A binder at this site had to cover aromatic and aliphatic side chains while also accommodating the acids and amides beside them. Burying the first kind pays off by excluding water, whereas burying the second is costly unless new hydrogen bonds replace the lost ones. The target was an integron-associated effector binding protein domain-containing protein from Bacteria candidate phyla, possibly a single domain of it, and the binder was a nanobody (VHH).

Target sequence: MKNIISGLFVRTTNENNKASEDLGNLWGEFIQKDLKSEFGENIVSPLVYVVYTNYENDFKKGDYDVYLGFKVKEKTSDFPSIFVEEEKFQIFEFDYNSVEDIAEAWKKIWAMTDLPRKYSFDLEEYDFENKKFKIYISLK

Starting nanobody: EVQLVESGGGLVQAGESLRLSCAASGSTSKDNIYGWYRQPPGKQREGVAAITPGGNTHYAESVKGRFAISKANAKNTVYLQMNSLRPEDTAVYYCKVLSFPVEYWGQGTQVTVSS

This is the structural model for those sequences.
Amino acid sequence: MKNIISGLFVRTTNENNKASEDLGNLWGEFIQKDLKSEFGENIVSPLVYVVYTNYENDFKKGDYDVYLGFKVKEKTSDFPSIFVEEEKFQIFEFDYNSVEDIAEAWKKIWAMTDLPRKYSFDLEEYDFENKKFKIYISLK
Amino acid sequence: EVQLVESGGGLVQAGESLRLSCAASGSTSKDNIYGWYRQPPGKQREGVAAITPGGNTHYAESVKGRFAISKANAKNTVYLQMNSLRPEDTAVYYCKVLSFPVEYWGQGTQVTVSS
């Protein structure tokens, strides 16, 4: 089964704190639109995904694409979609209660200088019911 | 755990205004995203407005220019100012907070707009 993530899209960068503003707005739009109701039975699971891809460079410099949404059975023309191919991922699992825990998780990953990141796809996977999130880092 | 209580609903005439309040109690975060949703009679629930921790707002097209979402962080309260109300705005209005990673919903408050 292909991993299709459908939802909202923005292209952003970590430079000059642009990503902080753009991702905040993306989540605000996500809450306002109620995409879960919009997609209905097309949703594969209740998990919410953030997909980072199409990096110009790495996490320090350059633009990249962000998708925020749900795994769906079929893409629709009404919403941006991305096919996430199977990759070799290192998976990091966290318990968390705040956005600060997410930022700390990324800070830890960025400090891993020996992590052979591929920069093809990186994902955040949110399980709102169980208060867990995972970060998937694509590896060479 | 967060509890949300909506208030301010009622019966009004078309063209009038109402202000809904949603008071959050319990463990809350300054990084919450608040939203207002509504369910018109016999219809699917729909998103109305959202406000981010940074104060950026988002609205459904049907309410842009008429409704305004705001928050008072010191009171853990979010508001929906509804101006120029129309009969099609009749619905049960729900408050939602996303306190990552958990969603909390209020019980709803009825707004009825007569012509």

All structures and binding outcomes here came from computation, and none from experiment. Residues are numbered sequentially along each chain, with no antibody scheme applied. Each mutant was compared with its parent, the best design up to that point.

In the starting model, the nanobody's CDR2 lay along the target helix carrying N25, G28 and Q32, while CDR3 reached a largely aromatic patch around the target's W27, Y96, Y126 and F128. The framework also took part, with its R45 forming a salt bridge to target D34.

The first mutation was N to E at position 56, in CDR2, where the asparagine rested against target N25 and hydrogen-bonded to it. It was computed to be unfavorable. The mutant could not be placed on the target with confidence. Glutamate cannot donate a hydrogen bond as the amide can, and its charge may have been unwelcome near target E21.

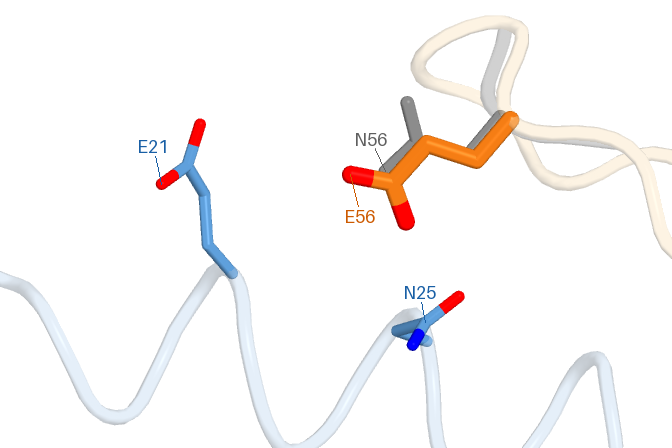
N to E at position 56 beside target E21 and N25, with the old side chain in gray, the new one in orange and target residues in blue. Each close-up shows one of several predicted models, with close polar atoms joined by dashes; the text goes by what most predictions agree on, which may be fewer bonds.

Also in CDR2, H58 lay across the target's N25, G28, E29 and Q32 and made a hydrogen bond to the backbone of N25. With H to F at position 58, the modelled interaction got stronger, and this mutant became the parent. Phenylalanine covered the same residues without the hydrogen bond. Elsewhere, binder P101 gained contact with target Y126, while N56 lost its close fit against target N25 and F100 left target F128. Target G28 has no side chain, so the helix probably offered a flat spot where a nonpolar ring was worth more than the bond.

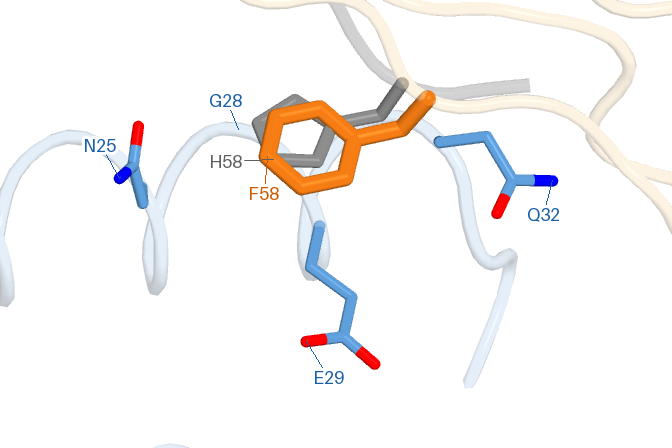
H to F at position 58, with target N25, G28, E29 and Q32.

F to M at position 58 put a flexible chain in place of the ring lying on that helix. The calculation disfavored it. Methionine reached the same target residues, and in CDR3, F100 picked up target Y96 and F128 as P101 lost target Y126. Hydrophobicity alone was apparently not enough, and the ring's rigid, flat shape may have mattered too.

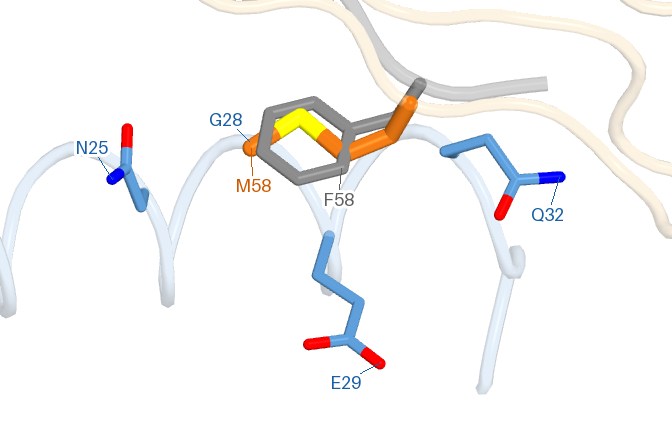
F to M at position 58 against target N25, G28, E29 and Q32.

In CDR1, D31 touched target V99 and sat close to the like charge of target E100. The mutation D to V at position 31 weakened the modelled interaction. Valine kept the contact with V99 and removed the like-charge pairing, so the contacts did not explain the result.

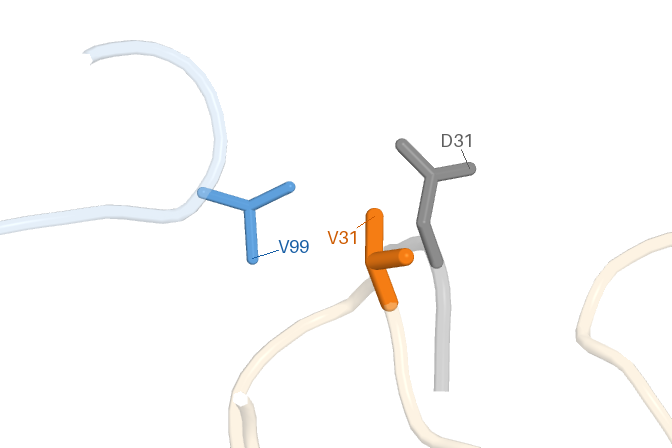
D to V at position 31, next to target V99.

G to I at position 35 added a branched side chain where the CDR1 glycine only grazed target I31. This was computed to be strongly unfavorable. No reliable binding mode emerged, possibly because there was too little room between the nanobody's body and the target helix.

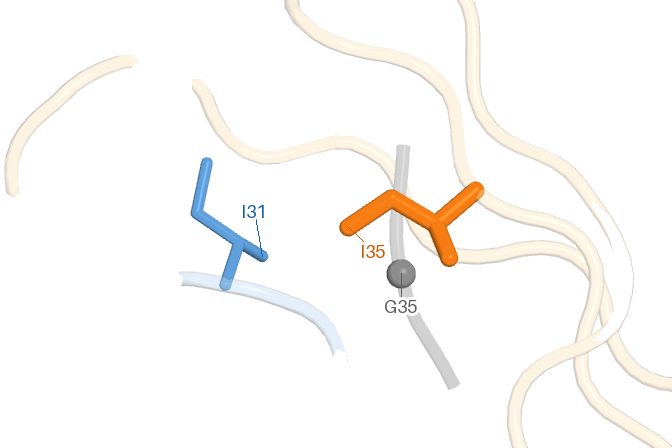
G to I at position 35, with target I31.

The CDR3 residue L98 nestled against the target's W27 and I31. After L to Y at position 98, the modelled interaction got much weaker. The complex was too uncertain for contacts to be assigned, but a larger, stiffer side chain with a hydroxyl plausibly fitted this nonpolar spot less well than leucine.

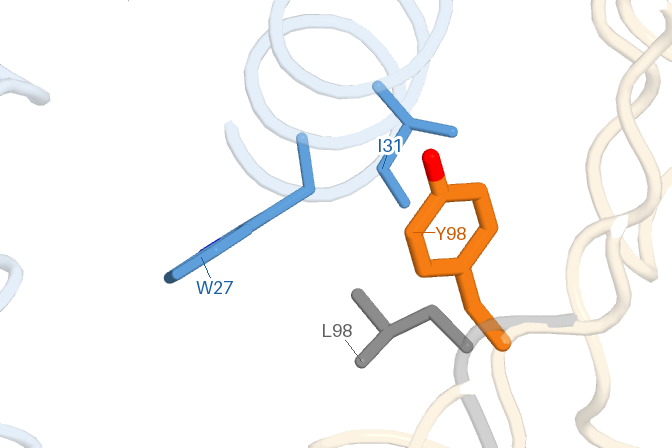
L to Y at position 98, near target W27 and I31.

F to N at position 58 exchanged the ring over target N25, G28, E29 and Q32 for a small amide. It was heavily disfavored by the calculation, which settled on no convincing arrangement of the two proteins. Asparagine is both smaller and more polar, and presumably could not cover the helix as phenylalanine did.

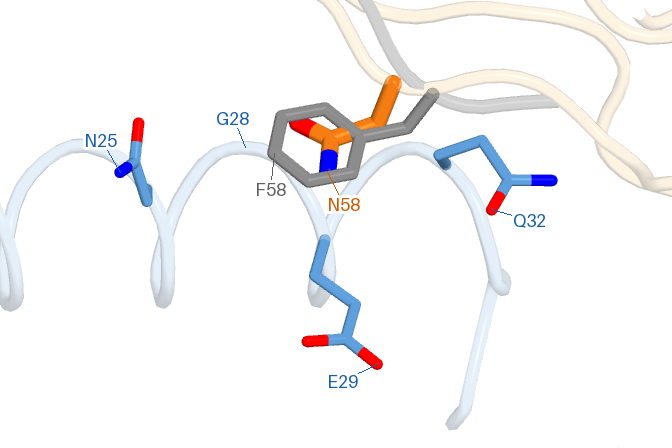
F to N at position 58, shown with target N25, G28, E29 and Q32.

The glycine at position 54, in CDR2, had no consistent contact with the target. G to R at position 54 was computed to be favorable and was carried forward with F58. The arginine lay against target E21 and formed a salt bridge with it. Its length and positive charge likely let it use an acid that glycine could not engage.

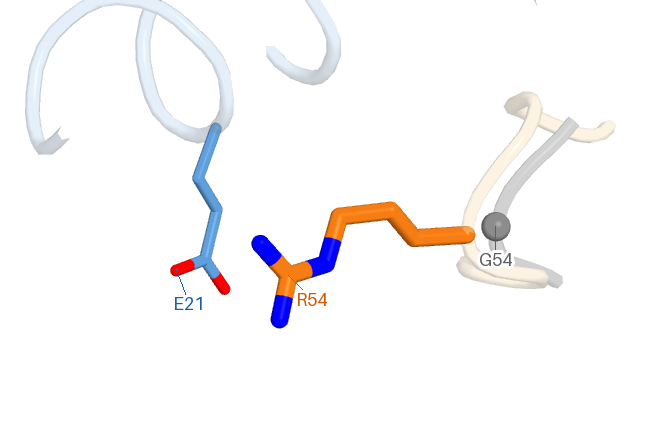
G to R at position 54, with target E21.

In this parent, F58 still lay over target N25, G28, E29 and Q32, and F to H at position 58 restored the starting residue. The modelled interaction became far weaker. Histidine touched the same residues, but its original backbone hydrogen bond did not return. Binder R54 also lost its close fit against target E21, and binder E103 lost contact with target F128. Taken together, the variants at 58 suggested a preference for a side chain that was both aromatic and nonpolar.

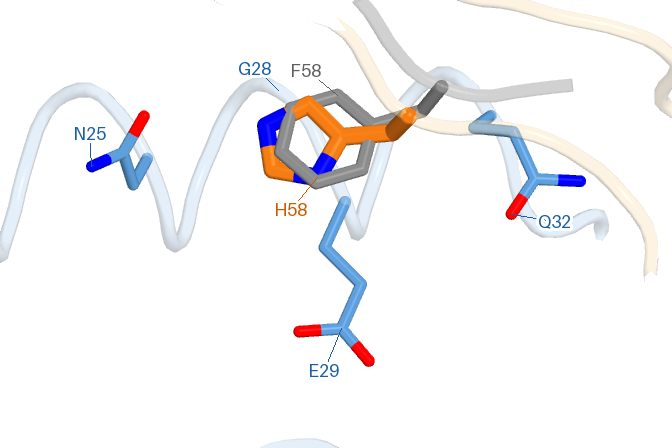
F to H at position 58 over target N25, G28, E29 and Q32.

F100 of the nanobody's CDR3 sat among the target's W27, I102 and Y126. The mutation F to D at position 100 was computed to be highly unfavorable. The mutant had no dependable docked structure. Aspartate would have removed the ring and brought a charge into hydrophobic surroundings, where shedding its water is expensive.

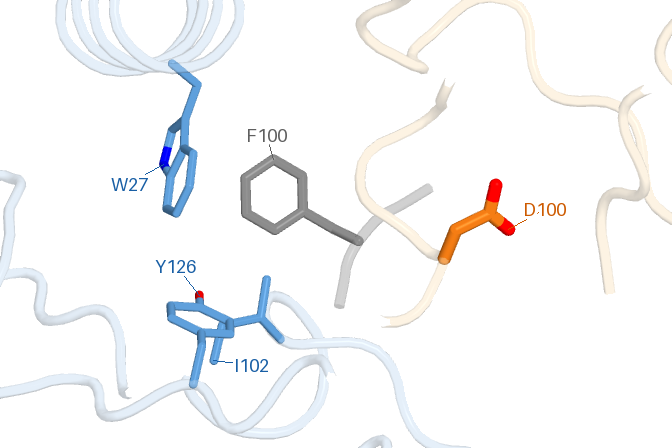
F to D at position 100, with the mutant laid onto the parent's pose and target W27, I102 and Y126 drawn.

F to Y at position 100 kept the ring that met target W27, I102 and Y126 and added only a hydroxyl. The calculation strongly disfavored it, and again the placement was uncertain. The hydroxyl may have lacked space or a suitable partner. Along with the aspartate result, this pointed to a pocket intolerant of polar atoms on this side chain.

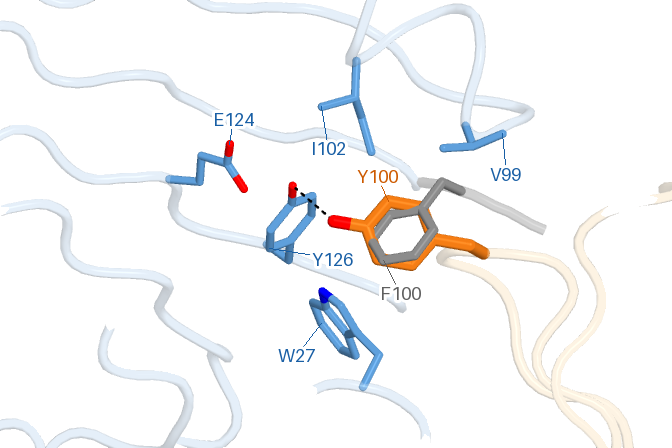
F to Y at position 100 among target W27, V99, I102, E124 and Y126.

L to K at position 98 replaced a leucine that, in the current parent, touched target F128 as well as W27 and I31. A much weaker modelled interaction followed, with no trustworthy complex. Lysine's charged tip was probably ill suited to those neighbors. Like tyrosine, it is longer than leucine and ends in a polar group.

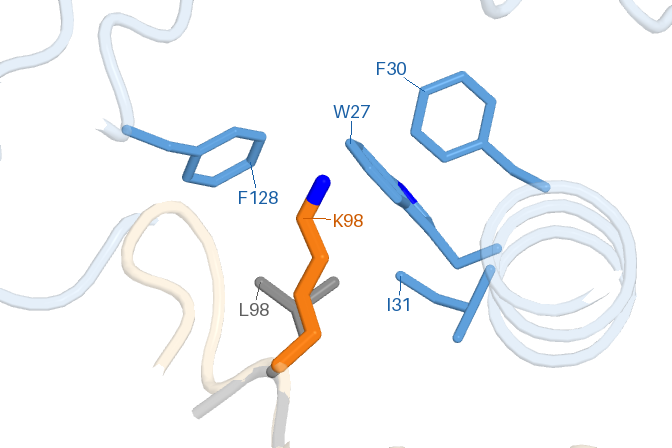
L to K at position 98, with the mutant laid onto the parent's pose beside target W27, F30, I31 and F128.

T52, in CDR2, made only glancing contact with the target's G24, N25 and G28. T to E at position 52 was computed to be very unfavorable. Glutamate skimmed the same residues, and binder E103 lost contact with target F128. A carboxylate without a partner may have been costly, though the contacts changed too little to account for so large an effect.

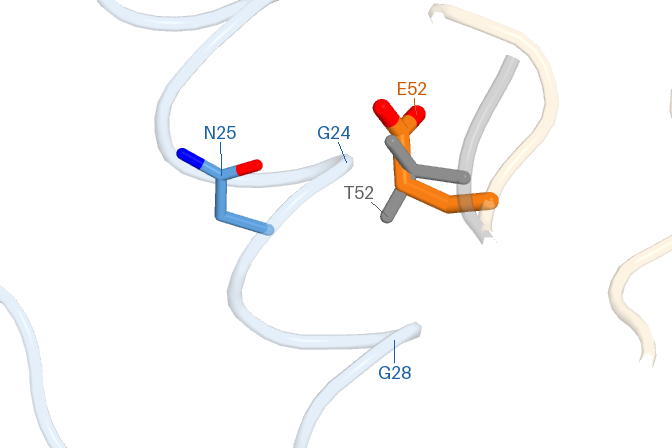
T to E at position 52, with target G24, N25 and G28.

T to S at position 52 removed just a methyl group from the threonine bordering target G24, N25 and G28. The modelled interaction got far weaker. Serine actually gained a hydrogen bond to target N25, so the contacts gave no explanation. Both replacements lacked threonine's branched shape, which may have helped to hold CDR2 in position.

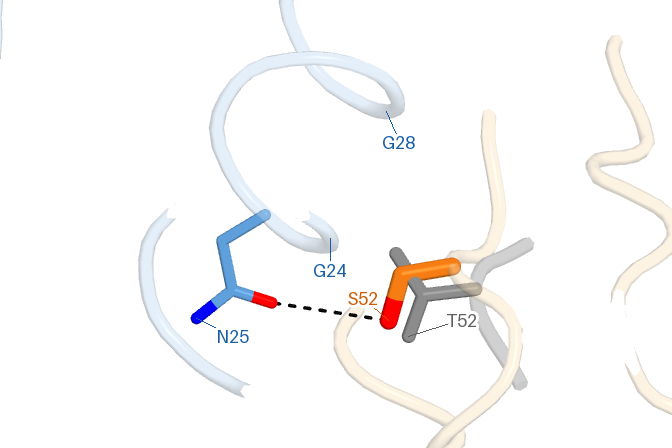
T to S at position 52, facing target G24, N25 and G28.

G to K at position 35 introduced a long, charged side chain where glycine lightly brushed target I31. It was sharply disfavored by the calculation, and the nanobody's position could not be established. Since isoleucine had fared similarly with very different chemistry, lack of space was the simplest inference.

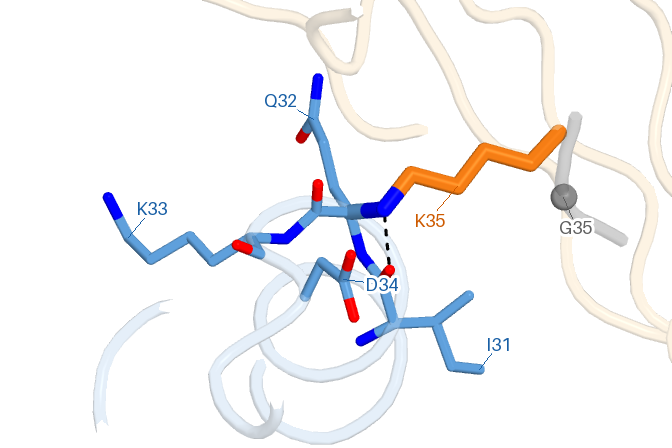
G to K at position 35, near target I31, Q32, K33 and D34.

P101, in CDR3, rested on the target's Y126 and F133 in this parent. P to S at position 101 was computed to be strongly unfavorable and yielded no credible binding geometry. Serine gave up both a nonpolar ring and proline's restraint on the backbone, which may have kept the neighboring F100 aimed at its pocket.

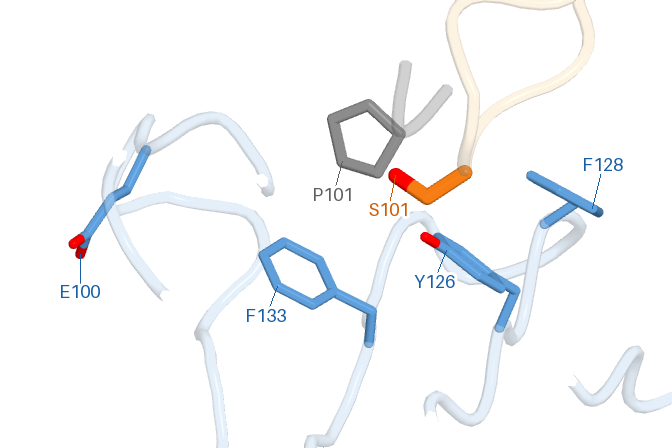
P to S at position 101, with the mutant laid onto the parent's pose and target E100, Y126, F128 and F133 drawn.

V to A at position 102 shortened a CDR3 side chain that leaned on target K131. The modelled interaction got much stronger, and the mutation was kept. Alanine still touched K131, while binder F100 gained contact with target Y96 and binder E103 lost contact with target F128. The smaller residue may have let the loop settle more closely into the aromatic patch.

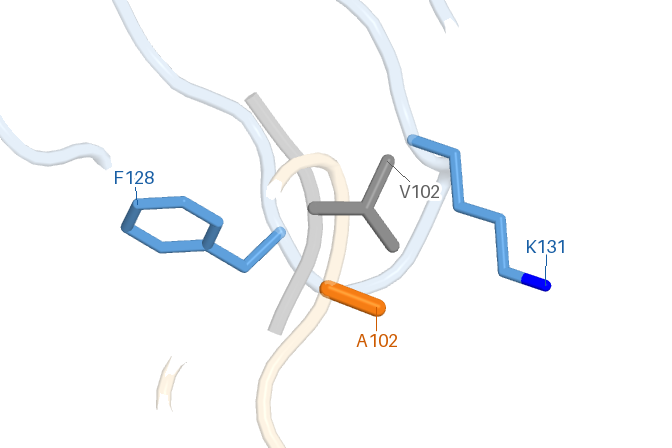
V to A at position 102, with target F128 and K131.

That mutant was the best design overall. It carried R54, F58 and A102, its interface was predicted with confidence, and its computed interaction was far stronger than that of the starting nanobody.

Final nanobody: EVQLVESGGGLVQAGESLRLSCAASGSTSKDNIYGWYRQPPGKQREGVAAITPRGNTFYAESVKGRFAISKANAKNTVYLQMNSLRPEDTAVYYCKVLSFPAEYWGQGTQVTVSS

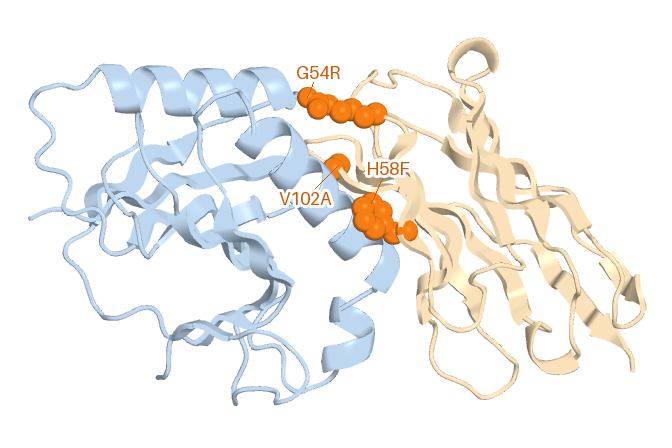
The whole final complex, with the target in pale blue, the binder in pale orange and the side chains that differ from the start as orange spheres.

For this target, the predictions favored a nonpolar CDR3 core. Binder F100 ended up among the target's W27, Y96, V99, I102, Y126 and F128, with L98 against target W27, I31 and F128. Proline was preferred to serine at 101, and a small alanine to valine at 102. Along the target helix, the calculation favored phenylalanine at binder position 58, over G28, and arginine at 54, paired with E21. It also preferred retaining N56, which hydrogen-bonded to target E21 and N25 in the final model, along with T52, D31 and G35. Binder I33, Y37, Q44, R45 and A50 completed the interface but were never varied.

The changes to avoid, by these predictions, were polar or charged groups at binder positions 98 and 100, bulk at 35, glutamate at 52 or 56, and a polar or flexible substitute for the ring at 58. Even the addition of a hydroxyl at 100 or the removal of a methyl at 52 carried a large computed cost.